A minibinder against a bacterial HicA toxin

An arginine stood at the end of a target strand, just before a short glycine-alanine loop, offering a binder both a charged tip and a hydrocarbon stem. It belonged to a bacterial addiction module toxin of the HicA family.

The target sequence was: MPSLPHLSGAEIIRALERMGFVRLRQRGSHVVLRRGATGCVVPDHREVKVGTLSGILKQAGVSAADFIAGLKN

The starting minibinder, 91 residues long, was: DEKYRNIGLVSVRVRFGDEIREERIEAENLSDIADGLARILEEKYGIKVEVKIGRHEDEVIFEAEKDDEIMVIAAFDPEKKILIVIITRLN

In silico complex, binder last:
Amino acid sequence: MPSLPHLSGAEIIRALERMGFVRLRQRGSHVVLRRGATGCVVPDHREVKVGTLSGILKQAGVSAADFIAGLKN
Amino acid sequence: DEKYRNIGLVSVRVRFGDEIREERIEAENLSDIADGLARILEEKYGIKVEVKIGRHEDEVIFEAEKDDEIMVIAAFDPEKKILIVIITRLN
């Protein structure tokens, strides 16, 4: 099981957008994204802890392996 | 818009943290969806809020907020009759 990296909220959002997620709304630092029948909320912070990223990916229905593969663009 | 009339049975998928809950709303129009969502939020989550209808580009969005504590965003797919609901604590 691959380890998740330390990323900013902006990096996470960009990676999810490359995977087809779109921004719907934002309240403060909380950015809501959607892809089809799934979605998630990303805190747009300078550093997002790995545990928080793991929860975001579970909410989004995205495996850690797929997310990490998508970072390589 | 004709796709938002006589809607019928809407499948509701609520995502709150790691929790996923499936519900249903019988609706004739968007206002019925908003009312049904408000009922689900109160009955299943104890969140008593007014649900407002808005848009993001051409997509209908339902929005609610409880103080500065909880944000609810939902998007409706009129072709699939699915409402995707995302609930988040703001702190």

All structures here were modeled rather than measured, so every effect on binding should be read as a prediction.

That arginine, target R34, initially formed a salt bridge with binder E59. Binder E63, E65 and D68 paired with target R25 or R27, while mostly nonpolar side chains on the binder's strands covered target L24, V32 and V41.

The first mutant, I84→Q, was strongly disfavored by the calculation. On the binder's sixth strand, isoleucine had rested against target A37, and with glutamine no reliable complex emerged. In this background, a polar amide apparently could not make up for the lost nonpolar contact. The starting design remained the current lead.

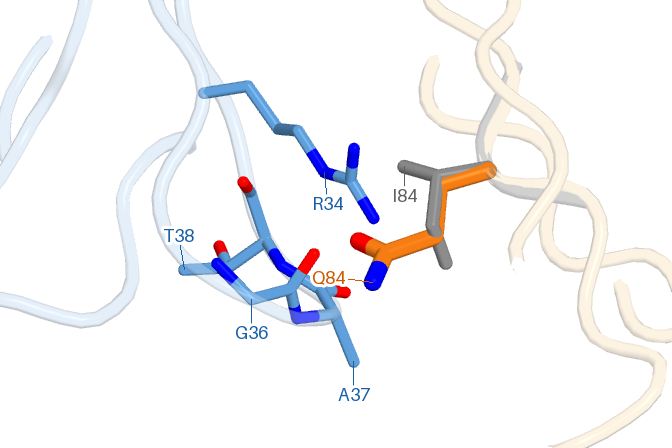
I84→Q is laid onto the earlier pose, with the old side chain gray, the new one orange, and target R34, G36, A37 and T38 blue. These views use one predicted model apiece and draw its polar contacts as dashes; a bond that most other predictions lack is treated as absent in the text.

With R15→F, on the first strand, computed binding went up. Both side chains lay against target T38, but an uncharged ring may have suited this arginine-rich target better. Binder R13 and R89 also gained hydrogen bonds to target A37 and H30, respectively. The replacement was kept.

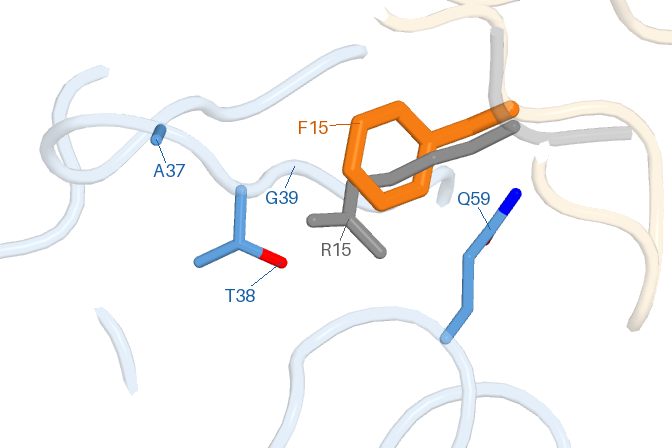
R15→F is shown with target A37, T38, G39 and Q59.

R89→H ranked level with the current lead and was not adopted. This sixth-strand position bonded to target H30 through its backbone, which histidine supplied just as arginine had.

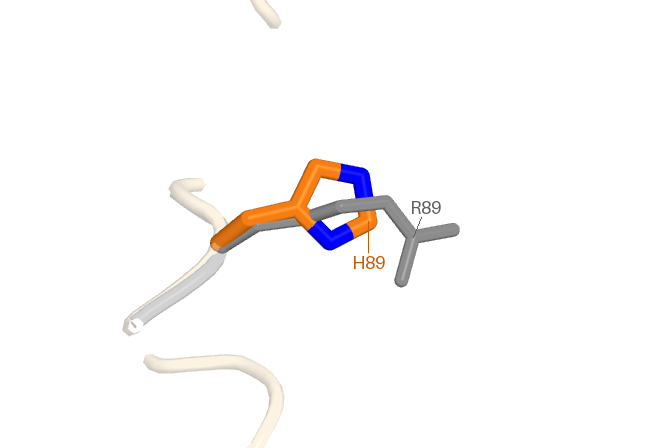
R89→H is shown with no target residue near enough to draw.

F15→Y ranked far worse. Phenylalanine had leaned on target T38, whereas the tyrosine mutant could not be placed with confidence. The added hydroxyl may have lacked room or a hydrogen-bond partner, and F15 stayed.

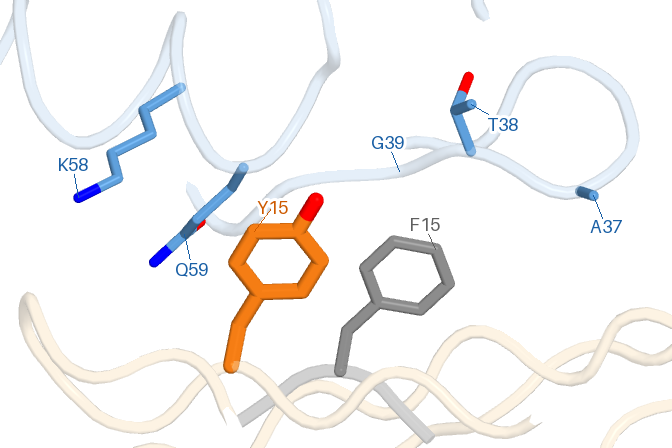
F15→Y appears beside target A37, T38, G39, K58 and Q59.

Computed binding fell sharply with D68→V, which was dropped. This loop aspartate had formed a salt bridge with target R27, and valine left the binding mode uncertain. Lost charge need not have been the cause, since valine branches close to the backbone and may have strained the loop.

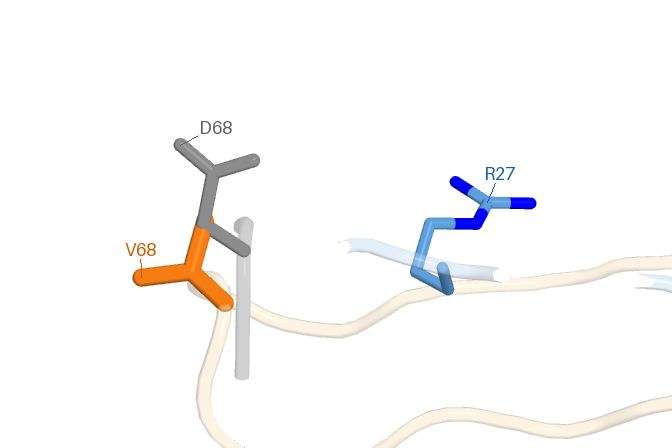
D68→V is shown with target R27.

The calculation strongly favored A75→L, on the fifth strand. Leucine touched target R34 as alanine had, and its extra bulk probably filled the space better. The interface also shifted: binder F15 moved from target T38 to K58 and Q59, binder E65 settled against target R27, and binder R13 and H56 lost hydrogen bonds to the target backbone. This mutant became the current lead.

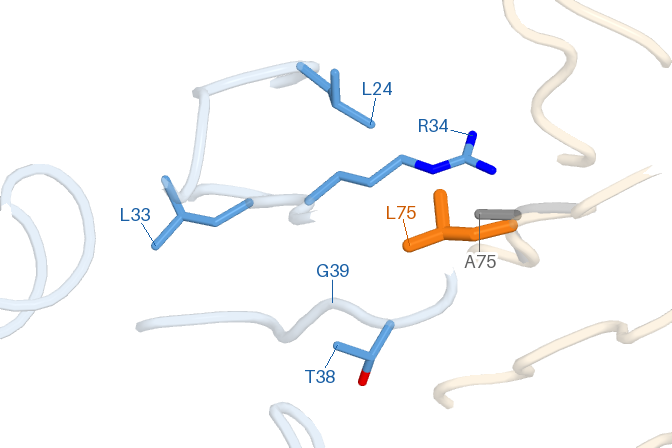
A75→L is shown with target L24, L33, R34, T38 and G39, the old binder laid onto the new pose.

I84→Q, now made alongside F15 and L75, was superior by the score and was carried forward. Here isoleucine had only grazed target A37 and T38, while glutamine lay against target G39 and hydrogen-bonded to the backbones of G39 and Q59. Among other shifts, binder H56 and E57 gained polar contacts with target R34 as binder E59 lost its salt bridge. The altered pose had presumably brought partners within the amide's reach, which shows why a rejected replacement can deserve another test in a new background.

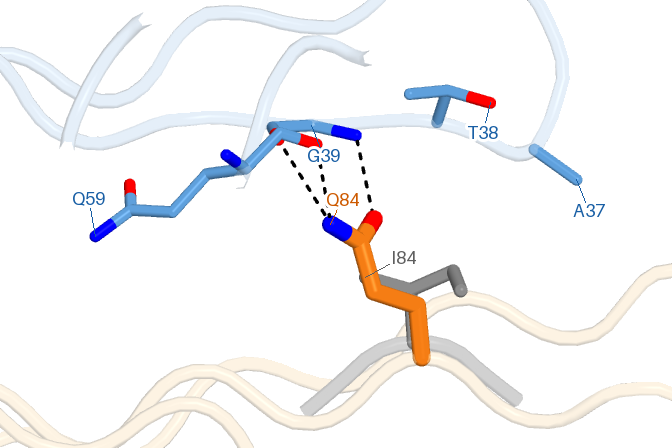
I84→Q appears with target A37, T38, G39 and Q59.

I61→W, on the fourth strand, left computed binding about the same. Either residue covered target L24. Binder E59 regained its salt bridge to target R34, but binder H56 lost its contacts with target R23, L24 and R34, perhaps an even trade. The current lead kept isoleucine.

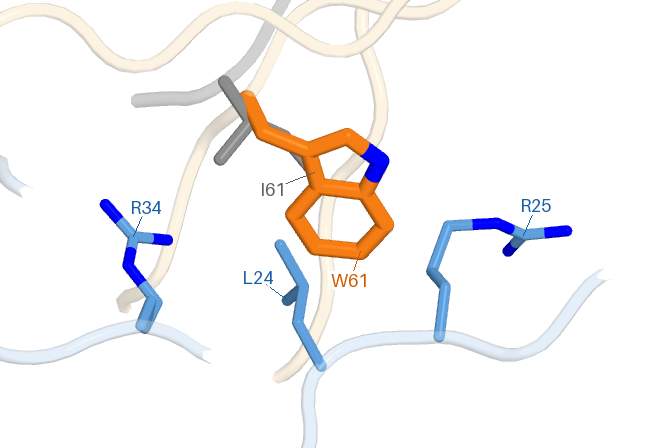
I61→W is shown with target L24, R25 and R34.

L90→N was inferior by the score and was set aside. The loop leucine had nestled against target H30, which asparagine scarcely reached, suggesting that nonpolar cover over the histidine ring was useful.

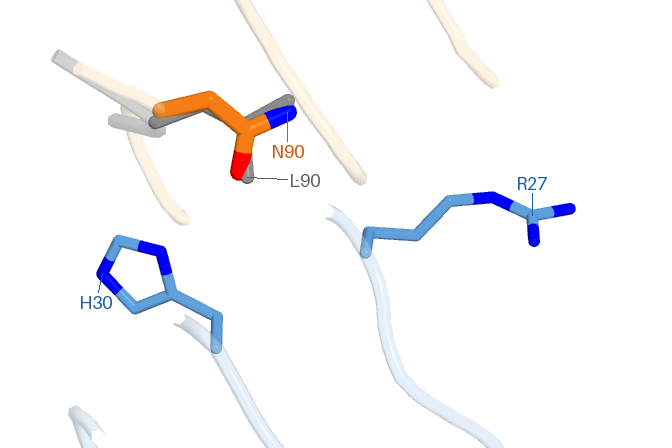
L90→N appears beside target R27 and H30.

The calculation was indifferent to E2→D. Neither acid at this loop position made lasting contact with the target, and the current lead stood.

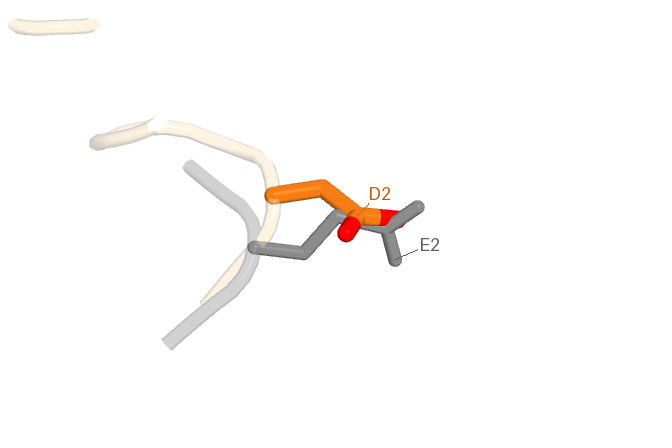
E2→D is shown with no target residue within drawing range.

The double mutant E59→L/I61→Y ranked better. Glutamate had lain along target R34 without a salt bridge, and leucine kept that contact while adding target A37. Tyrosine took over the contact with target L24. Binder D58 gained a salt bridge to R34, although binder L75 left that arginine and binder I86 left target G39. Dividing the arginine's stem and charge between two neighbors may have helped, but neither replacement could be credited alone. Both were kept.

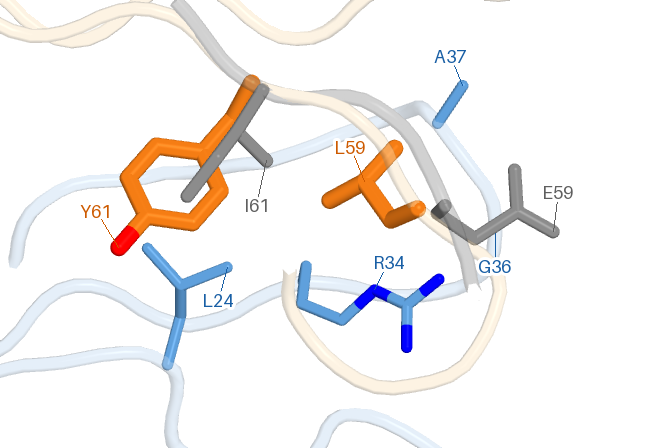
E59→L/I61→Y is shown with target L24, R34, G36 and A37.

Computed binding went down with L59→E/Y61→M. Methionine still met target L24, but glutamate only brushed target R34 and gave up A37. Binder D58 lost its salt bridge and binder H56 its bond to the target R23 backbone, despite some packing regained elsewhere. The result was consistent with a preference for leucine at binder position 59, without isolating it. L59 and Y61 stayed.

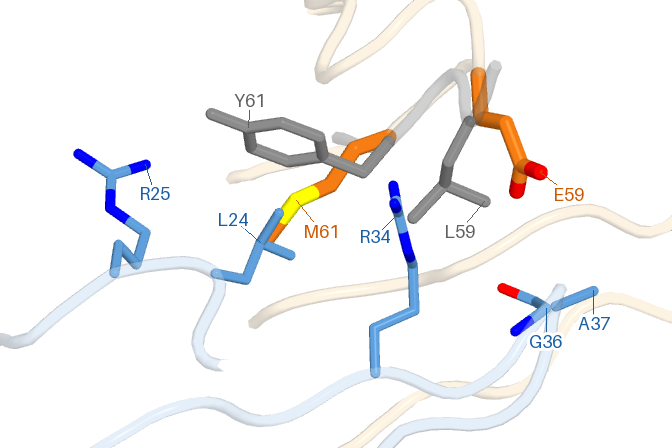
L59→E/Y61→M appears with target L24, R25, R34, G36 and A37.

Q84→T/L90→Q was disfavored and went no further. Threonine, probably too short, lost the hydrogen bonds to the backbones of target G39 and Q59. At binder position 90, glutamine exchanged packing against target R27 and H30 for a hydrogen bond to H30. Either replacement, or both, could have caused the decline.

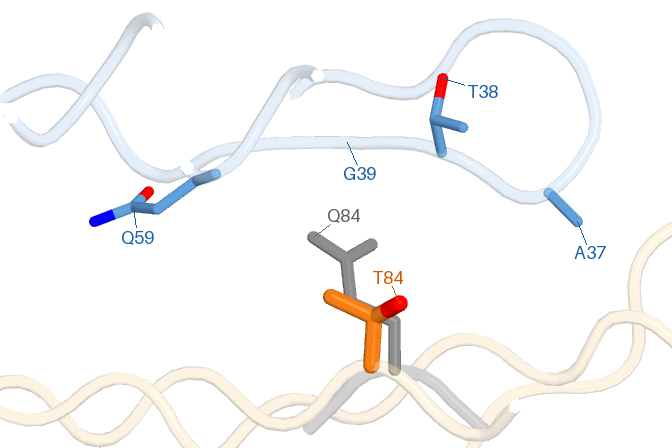
Q84→T is shown with target A37, T38, G39 and Q59.

M71→Y, on the fifth strand, made little difference to the ranking. Tyrosine kept methionine's contacts with target R27 and V32 but lost V41, while binder Y61 picked up target R25, possibly in compensation. Methionine was retained.

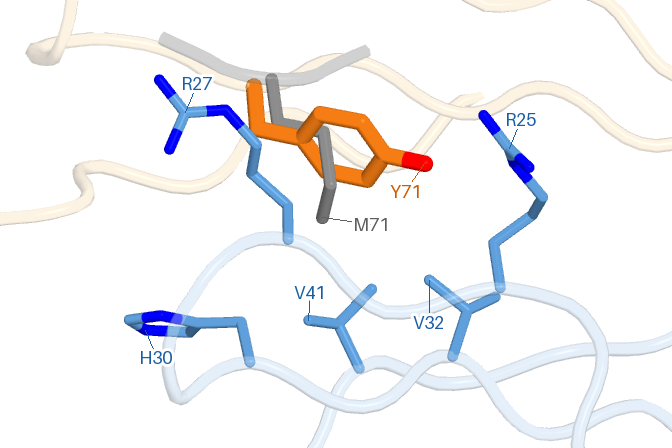
M71→Y appears among target R25, R27, H30, V32 and V41.

With D58→E, computed binding held steady. Both acids reached from the binder loop to pair with target R34, so the exact length seemed unimportant. Aspartate remained.

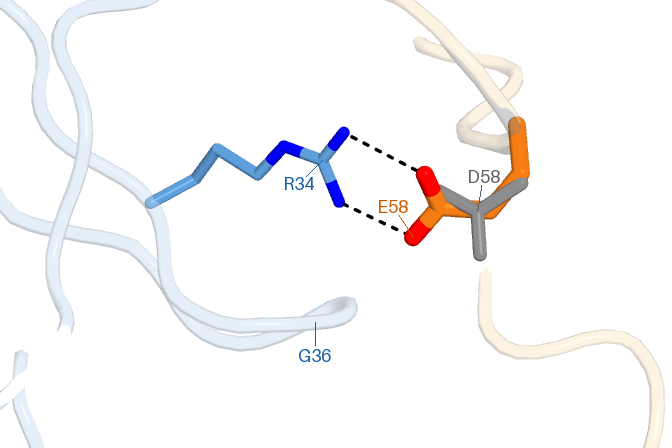
D58→E is shown with target R34 and G36.

D68→Y ranked about even with the current lead and was not kept. The salt bridge to target R27 disappeared, and tyrosine found no stable contact in its place. The bridge thus looked dispensable here, and the earlier drop with valine more plausibly reflected its shape or the different background.

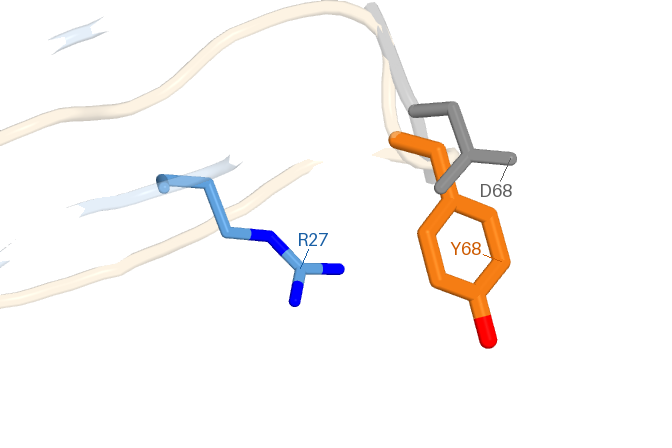
D68→Y appears with target R27.

V49→A was neutral by the score. Neither residue at this loop position engaged the target consistently, and although binder I86 regained contact with target G39, the current lead was unchanged.

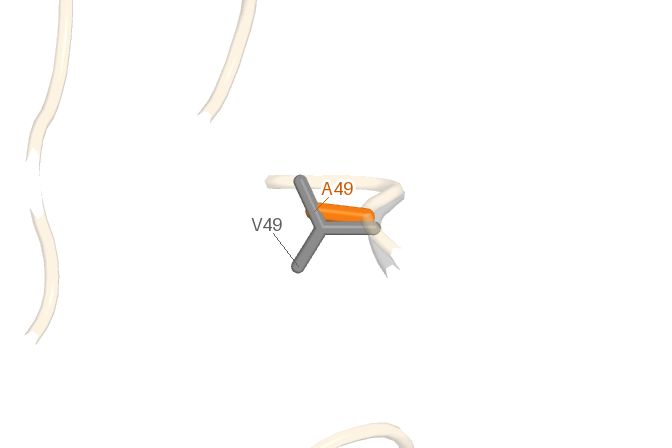
V49→A is shown with no target residue close enough to include.

The best design overall carried R15→F/E59→L/I61→Y/A75→L/I84→Q. It ranked far better than the start, and its interface was predicted with confidence.

Its sequence was: DEKYRNIGLVSVRVFFGDEIREERIEAENLSDIADGLARILEEKYGIKVEVKIGRHEDLVYFEAEKDDEIMVIALFDPEKKILQVIITRLN

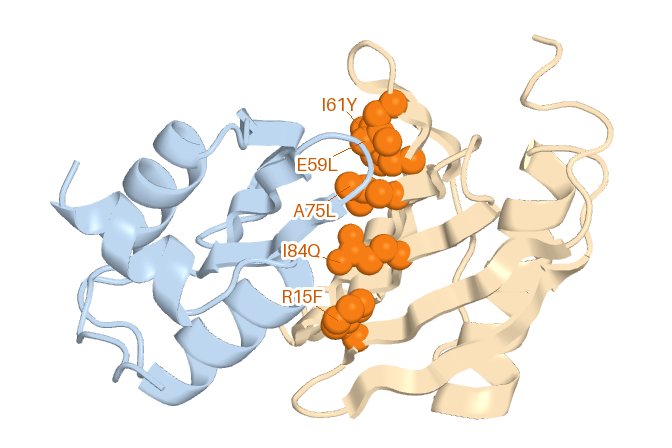
The whole final complex is shown with the target pale blue, the binder pale orange, and side chains that differ from the start as orange spheres.

The predictions favored a binder with a largely nonpolar strand surface and acids placed near the target's arginines. Binder L59 and L75 supplied aliphatic bulk around target R34, A37 and T38, binder Y61 covered target L24, and binder M71, I73 and I86 covered target V32 and V41. Positions 61 and 71 tolerated either aliphatic or aromatic side chains. Binder E57 and D58 paired with target R34, and binder E63 and E65 met the charges of target R25 and R27.

The calculation also preferred phenylalanine at binder position 15, leucine at 90 against target H30, and, once F15 and L75 were present, glutamine at 84 to reach the target backbone. By the same predictions, the choices to avoid were tyrosine at 15, valine at 68 and asparagine at 90, along with the pairings of glutamate at 59 with methionine at 61 and of threonine at 84 with glutamine at 90.